# Swaps in a minibinder against Bacillus subtilis XkdA

The target was the phage-like element PBSX protein XkdA from Bacillus subtilis.

Target sequence: MGDYLSHLEEYVKNLYGRLGITSPHHIDMLKIAKDLDIWVHFEDMGSMMVKYDGMYSIVLNQKKSREEQWEDFGHELCHVLKHAGNHFQMNKLFRELQEFQANQFMYHFCVPTFMLLQMELPQWRSQALATIAAVFRVTKEFADKRLDMFERRKAGIQFQKRLAYLLSHKRPNAYEEGDQQHLQVAEEKALYHIGKNI

Starting binder sequence: MSEKEKEIIQKLFAKFIKSIAEALKSADPDDIEEAIDAAFQKFIKELRKHFPNAKDKKLELYPDPVRQ

Computed backbone of the complex, before any changes:
């Protein structure tokens, strides 16, 4: 299962590994910030990442819930780790791409795939959402979107595994050799589609 | 960078960030960028008292895009 992590999922796993965090109950936002040499500020304003001369601050809205502040921290952390430039001076399309990337990072950082894979989630979706929200200290709405991402990724992996198995074991007998060409085309389309989602 | 130097810069950052927060609350929307720039120039002026070679070209801001 771990050998099917996306680039983003692997990046997050490696980041938590550098932080020495292996399970959700070890997640501590302020300790993470300290270990990454990031100052955290709580103010009555929307969240923001501020960088000057290699020094980083993340501003969180003091009026939001702890769960929302944690989600916003994950969003701003992406800007610390992966982004350069000044959004006020940046082309609109490039800024929007960076914001999309930060939102994708936020979901995977706050609820990491490698930690979800270690959990036995309840069978019923509503109970699974409550479990994710409680364990990772995120809002239920956040847990809902994250679980959708997780389930879609898992379904794509199962499809890819089934396709790979069929193509590696597709020699049932001689009169069916023509069918191998059709399976190869399907494999190429499936692999292209999966790579496009990273 | 020494621990003392980090403490100085951290305090100046905190003041700068409070100034941003106040500008966002009280400035007219048309004046927000100018108010943020004024806060940054004040931060740089104070920073240069401790670090004379500090430059004003390295500021990067990533405000929440849903804002405002």
């Amino acid at each position: 299962m771990g050998d099917y992590l996306s680039h983003l999922e692997e990046y997050v796993k490696n980041l938590y590994g550098r932080l020495g965090i292996t399970s959700p109950h070890h997640i501590d936002m302020l300790k993470i910030a300290k270990d990454l040499d990031i100052w955290v500020h709580f103010e009555d304003m929307g969240s923001m990442m501020v960088k000057y001369d290699g020094m980083y601050s993340i501003v969180l809205n003091q009026k939001k819930s702890r769960e929302e502040q944690w989600e916003d921290f994950g969003h701003e952390l992406c800007h610390v780790l992966k982004h350069a430039g000044n959004h006020f001076q940046m082309n609109k399309l490039f800024r929007e791409l960076q914001e999309f990337q930060a939102n994708q990072f936020m979901y995977h950082f706050c609820v990491p795939t490698f930690m979800l894979l270690q959990m036995e989630l309840p069978q019923w979706r509503s109970q699974a959402l409550a479990t994710i929200a409680a364990v990772f200290r995120v809002t239920k709405e956040f847990a809902d979107k994250r679980l959708d991402m997780f389930e879609r990724r898992k379904a794509g992996i199962q499809f890819q595994k089934r396709l790979a198995y069929l193509l590696s074991h597709k020699r049932p007998n001689a009169y069916e050799e023509g069918d191998q060409q059709h399976l190869q085309v399907a494999e190429e389309k499936a692999l292209y589609h999966i790579g496009k989602n990273i | 960078m020494s621990e003392k130097e980090k403490e100085i810069i951290q305090k100046l950052f905190a003041k700068f960030i409070k100034s941003i927060a106040e500008a966002l609350k009280s400035a007219d929307p048309d004046d927000i960028e100018e108010a943020i720039d004024a806060a940054f120039q004040k931060f740089i002026k104070e920073l240069r008292k401790h670090f004379p070679n500090a430059k004003d070209k390295k500021l990067e801001l990533y405000p929440d895009p849903v804002r405002q």

All structures were computed, and every binding outcome is a prediction drawn from a modeled interface rather than a measurement.

## Step 1: A14N

A14, in the binder's first helix, only grazed target H41. The A14N variant was predicted to bind no differently from the starting template. Asparagine formed a hydrogen bond to H41, which perhaps only repaid the cost of displacing water. The swap was not kept.

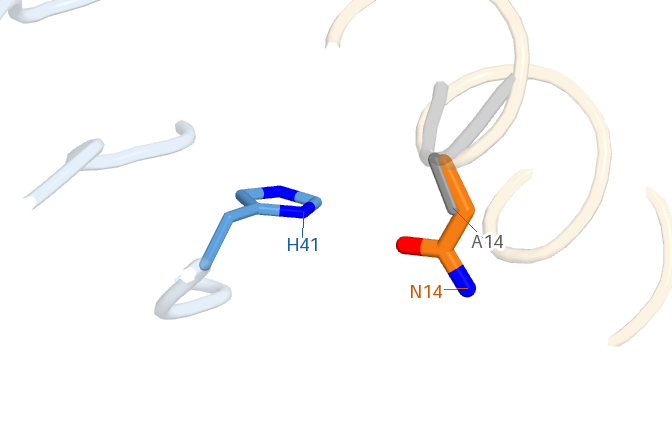
A14N beside target H41, with the old side chain gray, the new one orange and the target blue. Each close-up shows one of several predicted models, with close polar atoms joined by dashes; some don't hold up in repeat predictions, and the text doesn't count them.

## Step 2: Q10E+Y62A+V66E

Binder Q10 rested on target W39, and loop residue V66 had no lasting partner. Y62, in the binder's strand, paired backbones with target M49 and laid its ring among H79, H83, A84, G85 and H87.

With these swaps applied, predicted binding was enhanced, and the variant became the template. E10 stayed on target W39 and E66 remained free. A62 kept the backbone pairing, and binder L61 gained a backbone hydrogen bond to target G85. Removing the ring may have let the strand settle, though no swap was tested alone.

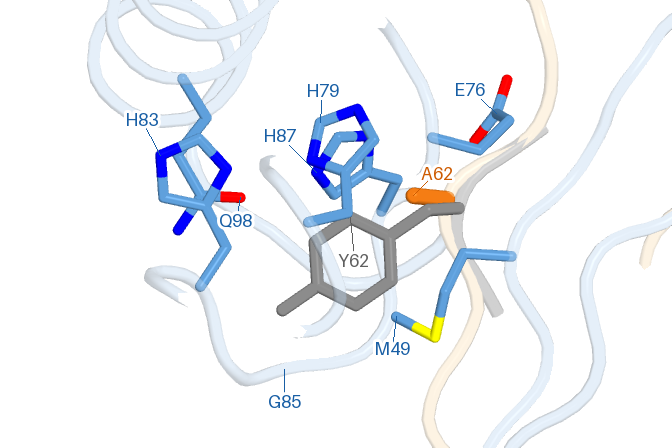
Y62A with target M49, H79, H83, G85 and H87.

## Step 3: P63L

P63, just past the binder's strand, touched target M48, H87 and F88. Versus the template, P63L was predicted to bind better, and it was carried forward. Leucine stayed against M48 and added a backbone hydrogen bond to H87. Unlike proline, it has a backbone NH and can flex, which probably suited this target loop while preserving hydrophobic contact.

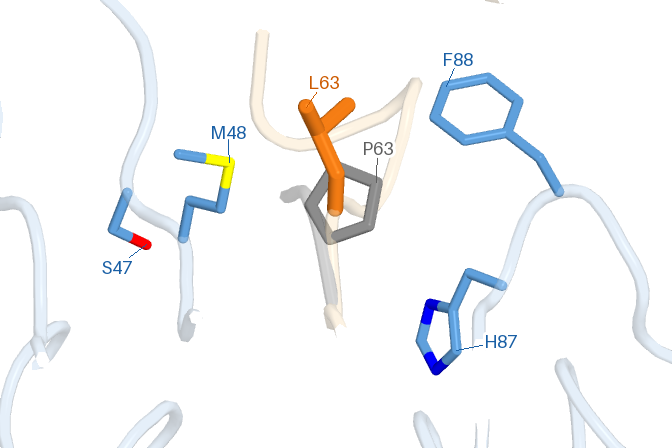
P63L among target S47, M48, H87 and F88.

## Step 4: F13L+E60Y+Q68N

In the binder's first helix, F13 lay against target W39, Y52, M55 and S57. Strand residue E60 formed a salt bridge with target K51, and terminal Q68 hydrogen-bonded to target G46 and S47.

This variant was a weaker predicted binder than the template and was dropped. L13 lost target M55 and S57, Y60 kept its backbone pairing without the salt bridge, and N68 lost the hydrogen bonds. Reduced packing, lost charge pairing or shorter reach could each have contributed.

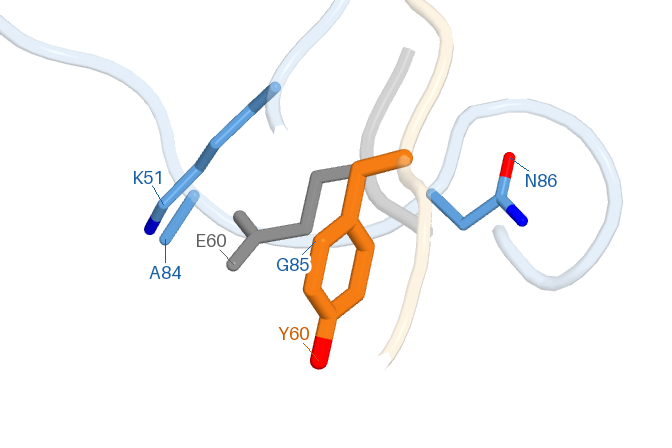
E60Y near target K51, A84, G85 and N86.

## Step 5: L24F+K58P+R67L

Binder L24, in the first helix, touched target M45, while loop residue K58 skimmed target K51 and Y52. In the binder's tail, R67 formed salt bridges with target D72 and E76.

With these swaps, modeled binding was maintained, and the template stayed. F24 still met target M45, P58 remained peripheral, and L67 gave up the salt bridges. Such pairs may be worth little on a flexible tail.

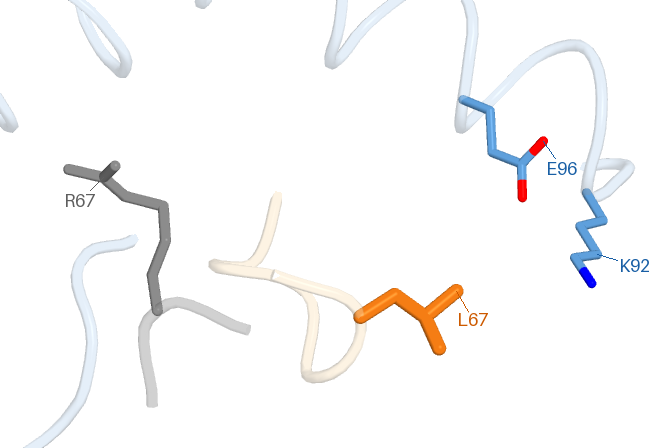
R67L near target K92 and E96, with the old binder laid onto the new pose.

## Step 6: I9S+A14T+K55V

I9, in the binder's first helix, leaned on target W39 and M55. Binder A14 and K55 only brushed target H41 and Y52, respectively.

Versus the template, the variant was computed to bind worse and was discarded. T14 and V55 remained marginal, while S9 kept target W39 but lost M55. A small polar residue probably covered this hydrophobic patch poorly, although its effect was not isolated.

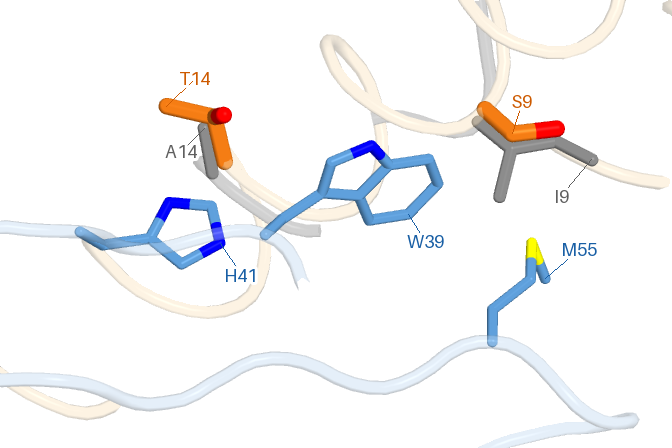
I9S+A14T with target W39, H41 and M55.

## Step 7: I9M+L24F+K58P

Binder I9 spanned target W39 and M55, binder L24 met target M45, and binder K58 hardly engaged.

The variant was a slightly stronger predicted binder and became the template. M9 touched target M55 but not W39, F24 kept target M45, and P58 stayed at the margin. Since L24F+K58P had appeared in step 5 without a gain, flexible, hydrophobic methionine was a plausible contributor, but the contacts offered no clear explanation.

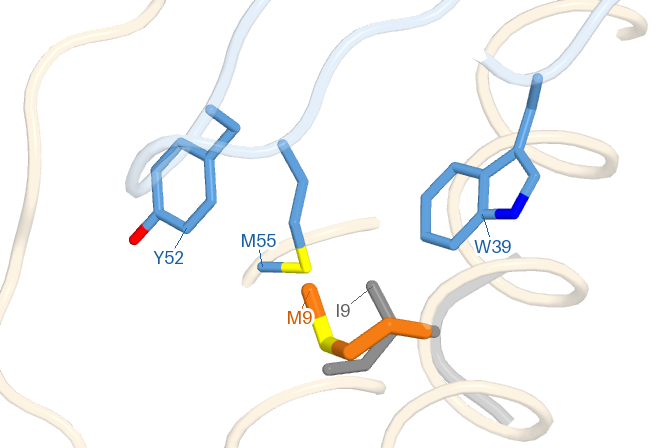
I9M beside target W39, Y52 and M55.

## Step 8: P58W+L61Q+L63T

Binder P58 lay at the edge of target K51 and Y52. Binder L61 and L63 made backbone hydrogen bonds to the target loop around H87 and both touched F88, with L63 also reaching target M48.

With these swaps applied, predicted binding was greatly reduced, so the template stood. The pose shifted: W58 met target N86 and F88, while Q61 and T63 paired with target K51 and M49, formerly the partners of binder E60 and A62. Replacing the leucines with polar residues may have let the strand slip, though the bulky tryptophan could also have moved it.

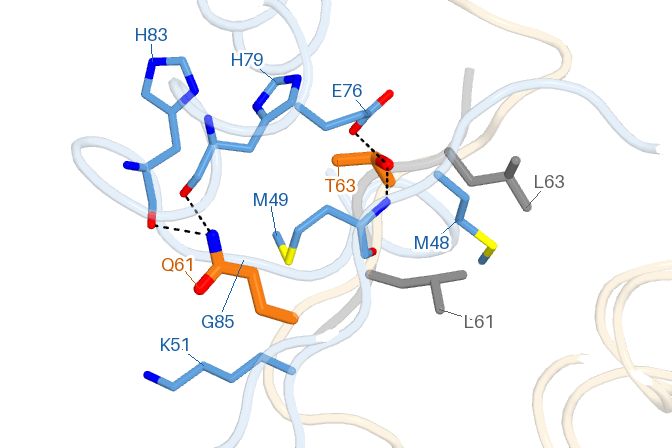
L61Q+L63T among target M48, M49, K51, E76, H79, H83 and G85.

## Step 9: K6A+F13V+E33A

Binder K6 formed a salt bridge with target D37, and binder F13 contacted target W39, Y52 and M55. E33, in the binder's second helix, touched target F88.

Versus the template, this variant was expected to bind worse and was not kept. The salt bridge and the E33 contact disappeared, and V13 reached only target W39. Valine was probably too short for this patch, but all three swaps removed interactions.

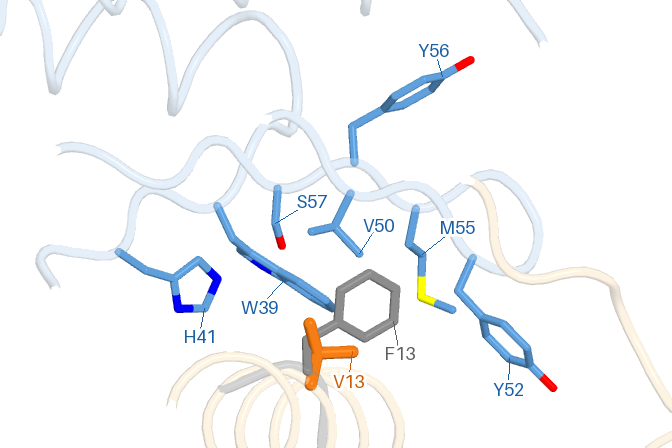
F13V facing target W39, V50, Y52 and M55.

## Step 10: F13M+L47T+R67L

Binder F13 and second-helix L47 shared target Y52, while binder R67 paired with target D72 and E76.

The variant was no different from the template in predicted binding and was set aside. M13 lay on target W39 and V50, T47 had no steady partner, and L67 made only faint contact. Long, unbranched methionine may have offset the loss of Y52 and M55 by reaching V50.

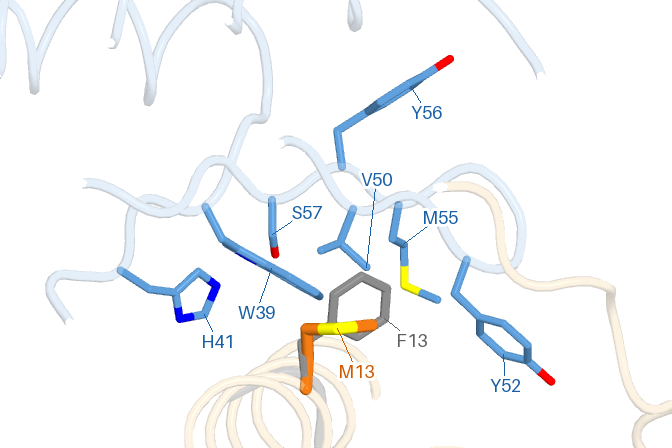
F13M facing target W39, V50, Y52 and M55.

## Step 11: R67L

Besides its salt bridges, binder R67 hydrogen-bonded to target S47 and rested on H75. With R67L alone, computed binding was maintained, and the template was unchanged. Leucine touched only target G46, suggesting that the arginine's polar contacts added little net benefit.

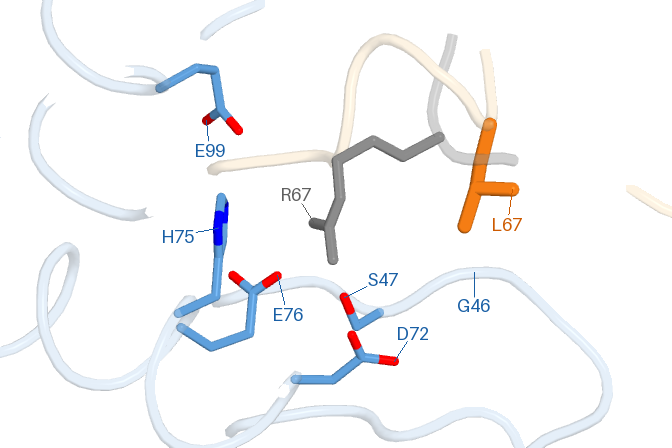
R67L with target G46, S47, D72, H75 and E76.

## Step 12: D64L

D64, in the binder's tail, sat near the like charge of target E99. Versus the template, D64L was predicted to bind equally well and was not adopted. Leucine removed that repulsion, paired backbones with target S47 and touched D72 and H75. Binder R67 lost its bonds to S47 and D72, so the tail may simply have traded comparable arrangements.

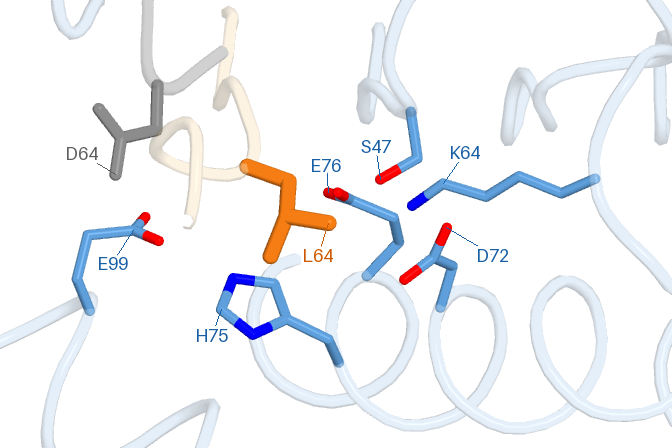
D64L near target S47, D72, H75 and E99, with the old binder laid onto the new pose.

## Step 13: F13I+F16L+A62P

Binder F13 covered target W39, Y52 and M55, and F16, a helical turn away, touched target V50. Binder A62 paired backbones with target M49.

This variant was a weaker predicted binder than the template and was dropped. I13 kept only target W39, and L16 disengaged. P62, lacking a backbone NH, lost the M49 pairing but hydrogen-bonded to target H87. Either thinner helix packing or interrupted strand pairing could have been responsible.

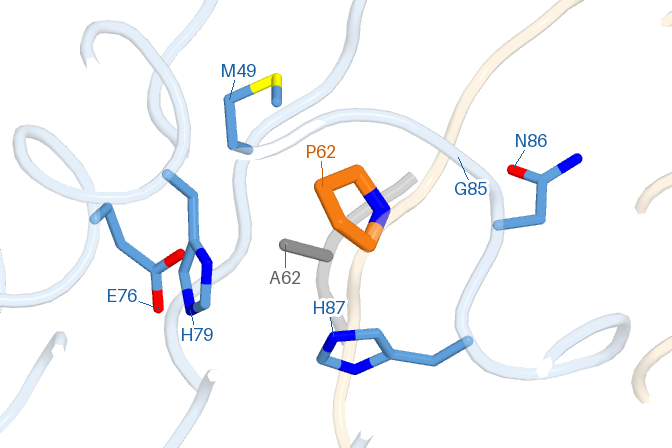
A62P beside target M49, H79, G85, N86 and H87.

## Step 14: A21V

A21, in the binder's first helix, sat against target E43 and M45. With A21V applied, predicted binding was maintained, and the template stayed. Valine touched the same residues, so its extra bulk was apparently tolerated without benefit.

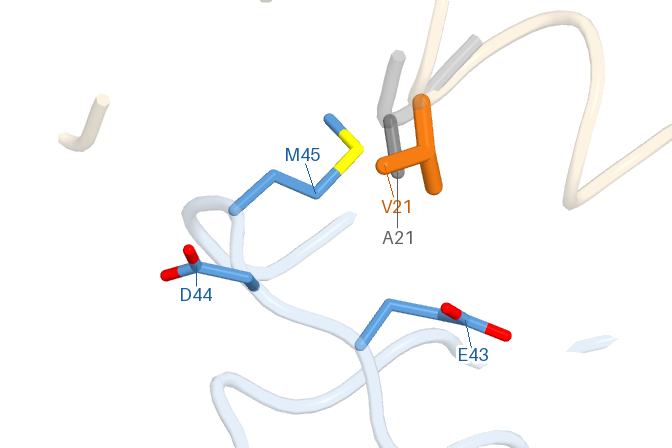
A21V against target E43, D44 and M45.

## The final design and what the predictions favored

The best design was the template from step 7, carrying I9M+Q10E+L24F+K58P+Y62A+P63L+V66E. It was predicted to bind far better than the start, with a confidently modeled interface.

Final binder sequence: MSEKEKEIMEKLFAKFIKSIAEAFKSADPDDIEEAIDAAFQKFIKELRKHFPNAKDKPLELALDPERQ

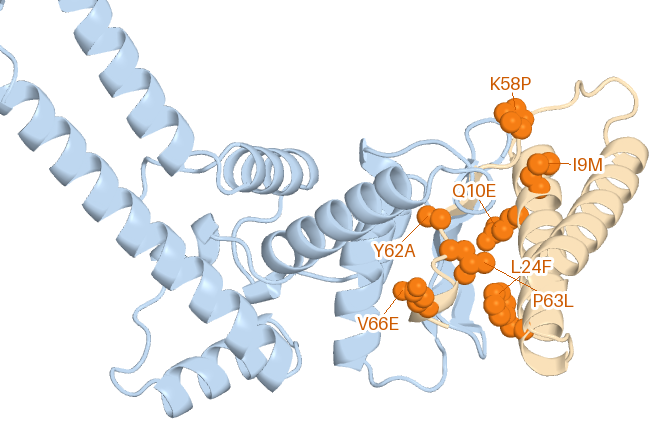
The final complex, with the target pale blue, the binder pale orange and side chains changed from the start as orange spheres.

The predictions favored a hydrophobic face on the binder's first helix. Positions 9 and 13 covered the target patch of W39, Y52 and M55, and positions 16, 17, 20 and 24 continued across V50, M48 and M45. Hydrophobic residues of the second helix also gathered at target Y52. Phenylalanine or methionine suited position 13, whereas leucine, isoleucine or valine there, or serine at 9, appeared only in weaker predicted binders, always alongside other swaps.

They also favored binder positions 60 to 63 bonding through the backbone to target M49, K51, G85 and H87. The best version had glutamate at 60, leucine at 61, a small alanine at 62 and leucine at 63, the only gain traced to a single swap. Combinations with tyrosine at 60, proline at 62 and especially polar residues at 61 and 63 were disfavored. The tail's charges at 64 and 67 could each be removed without a predicted cost.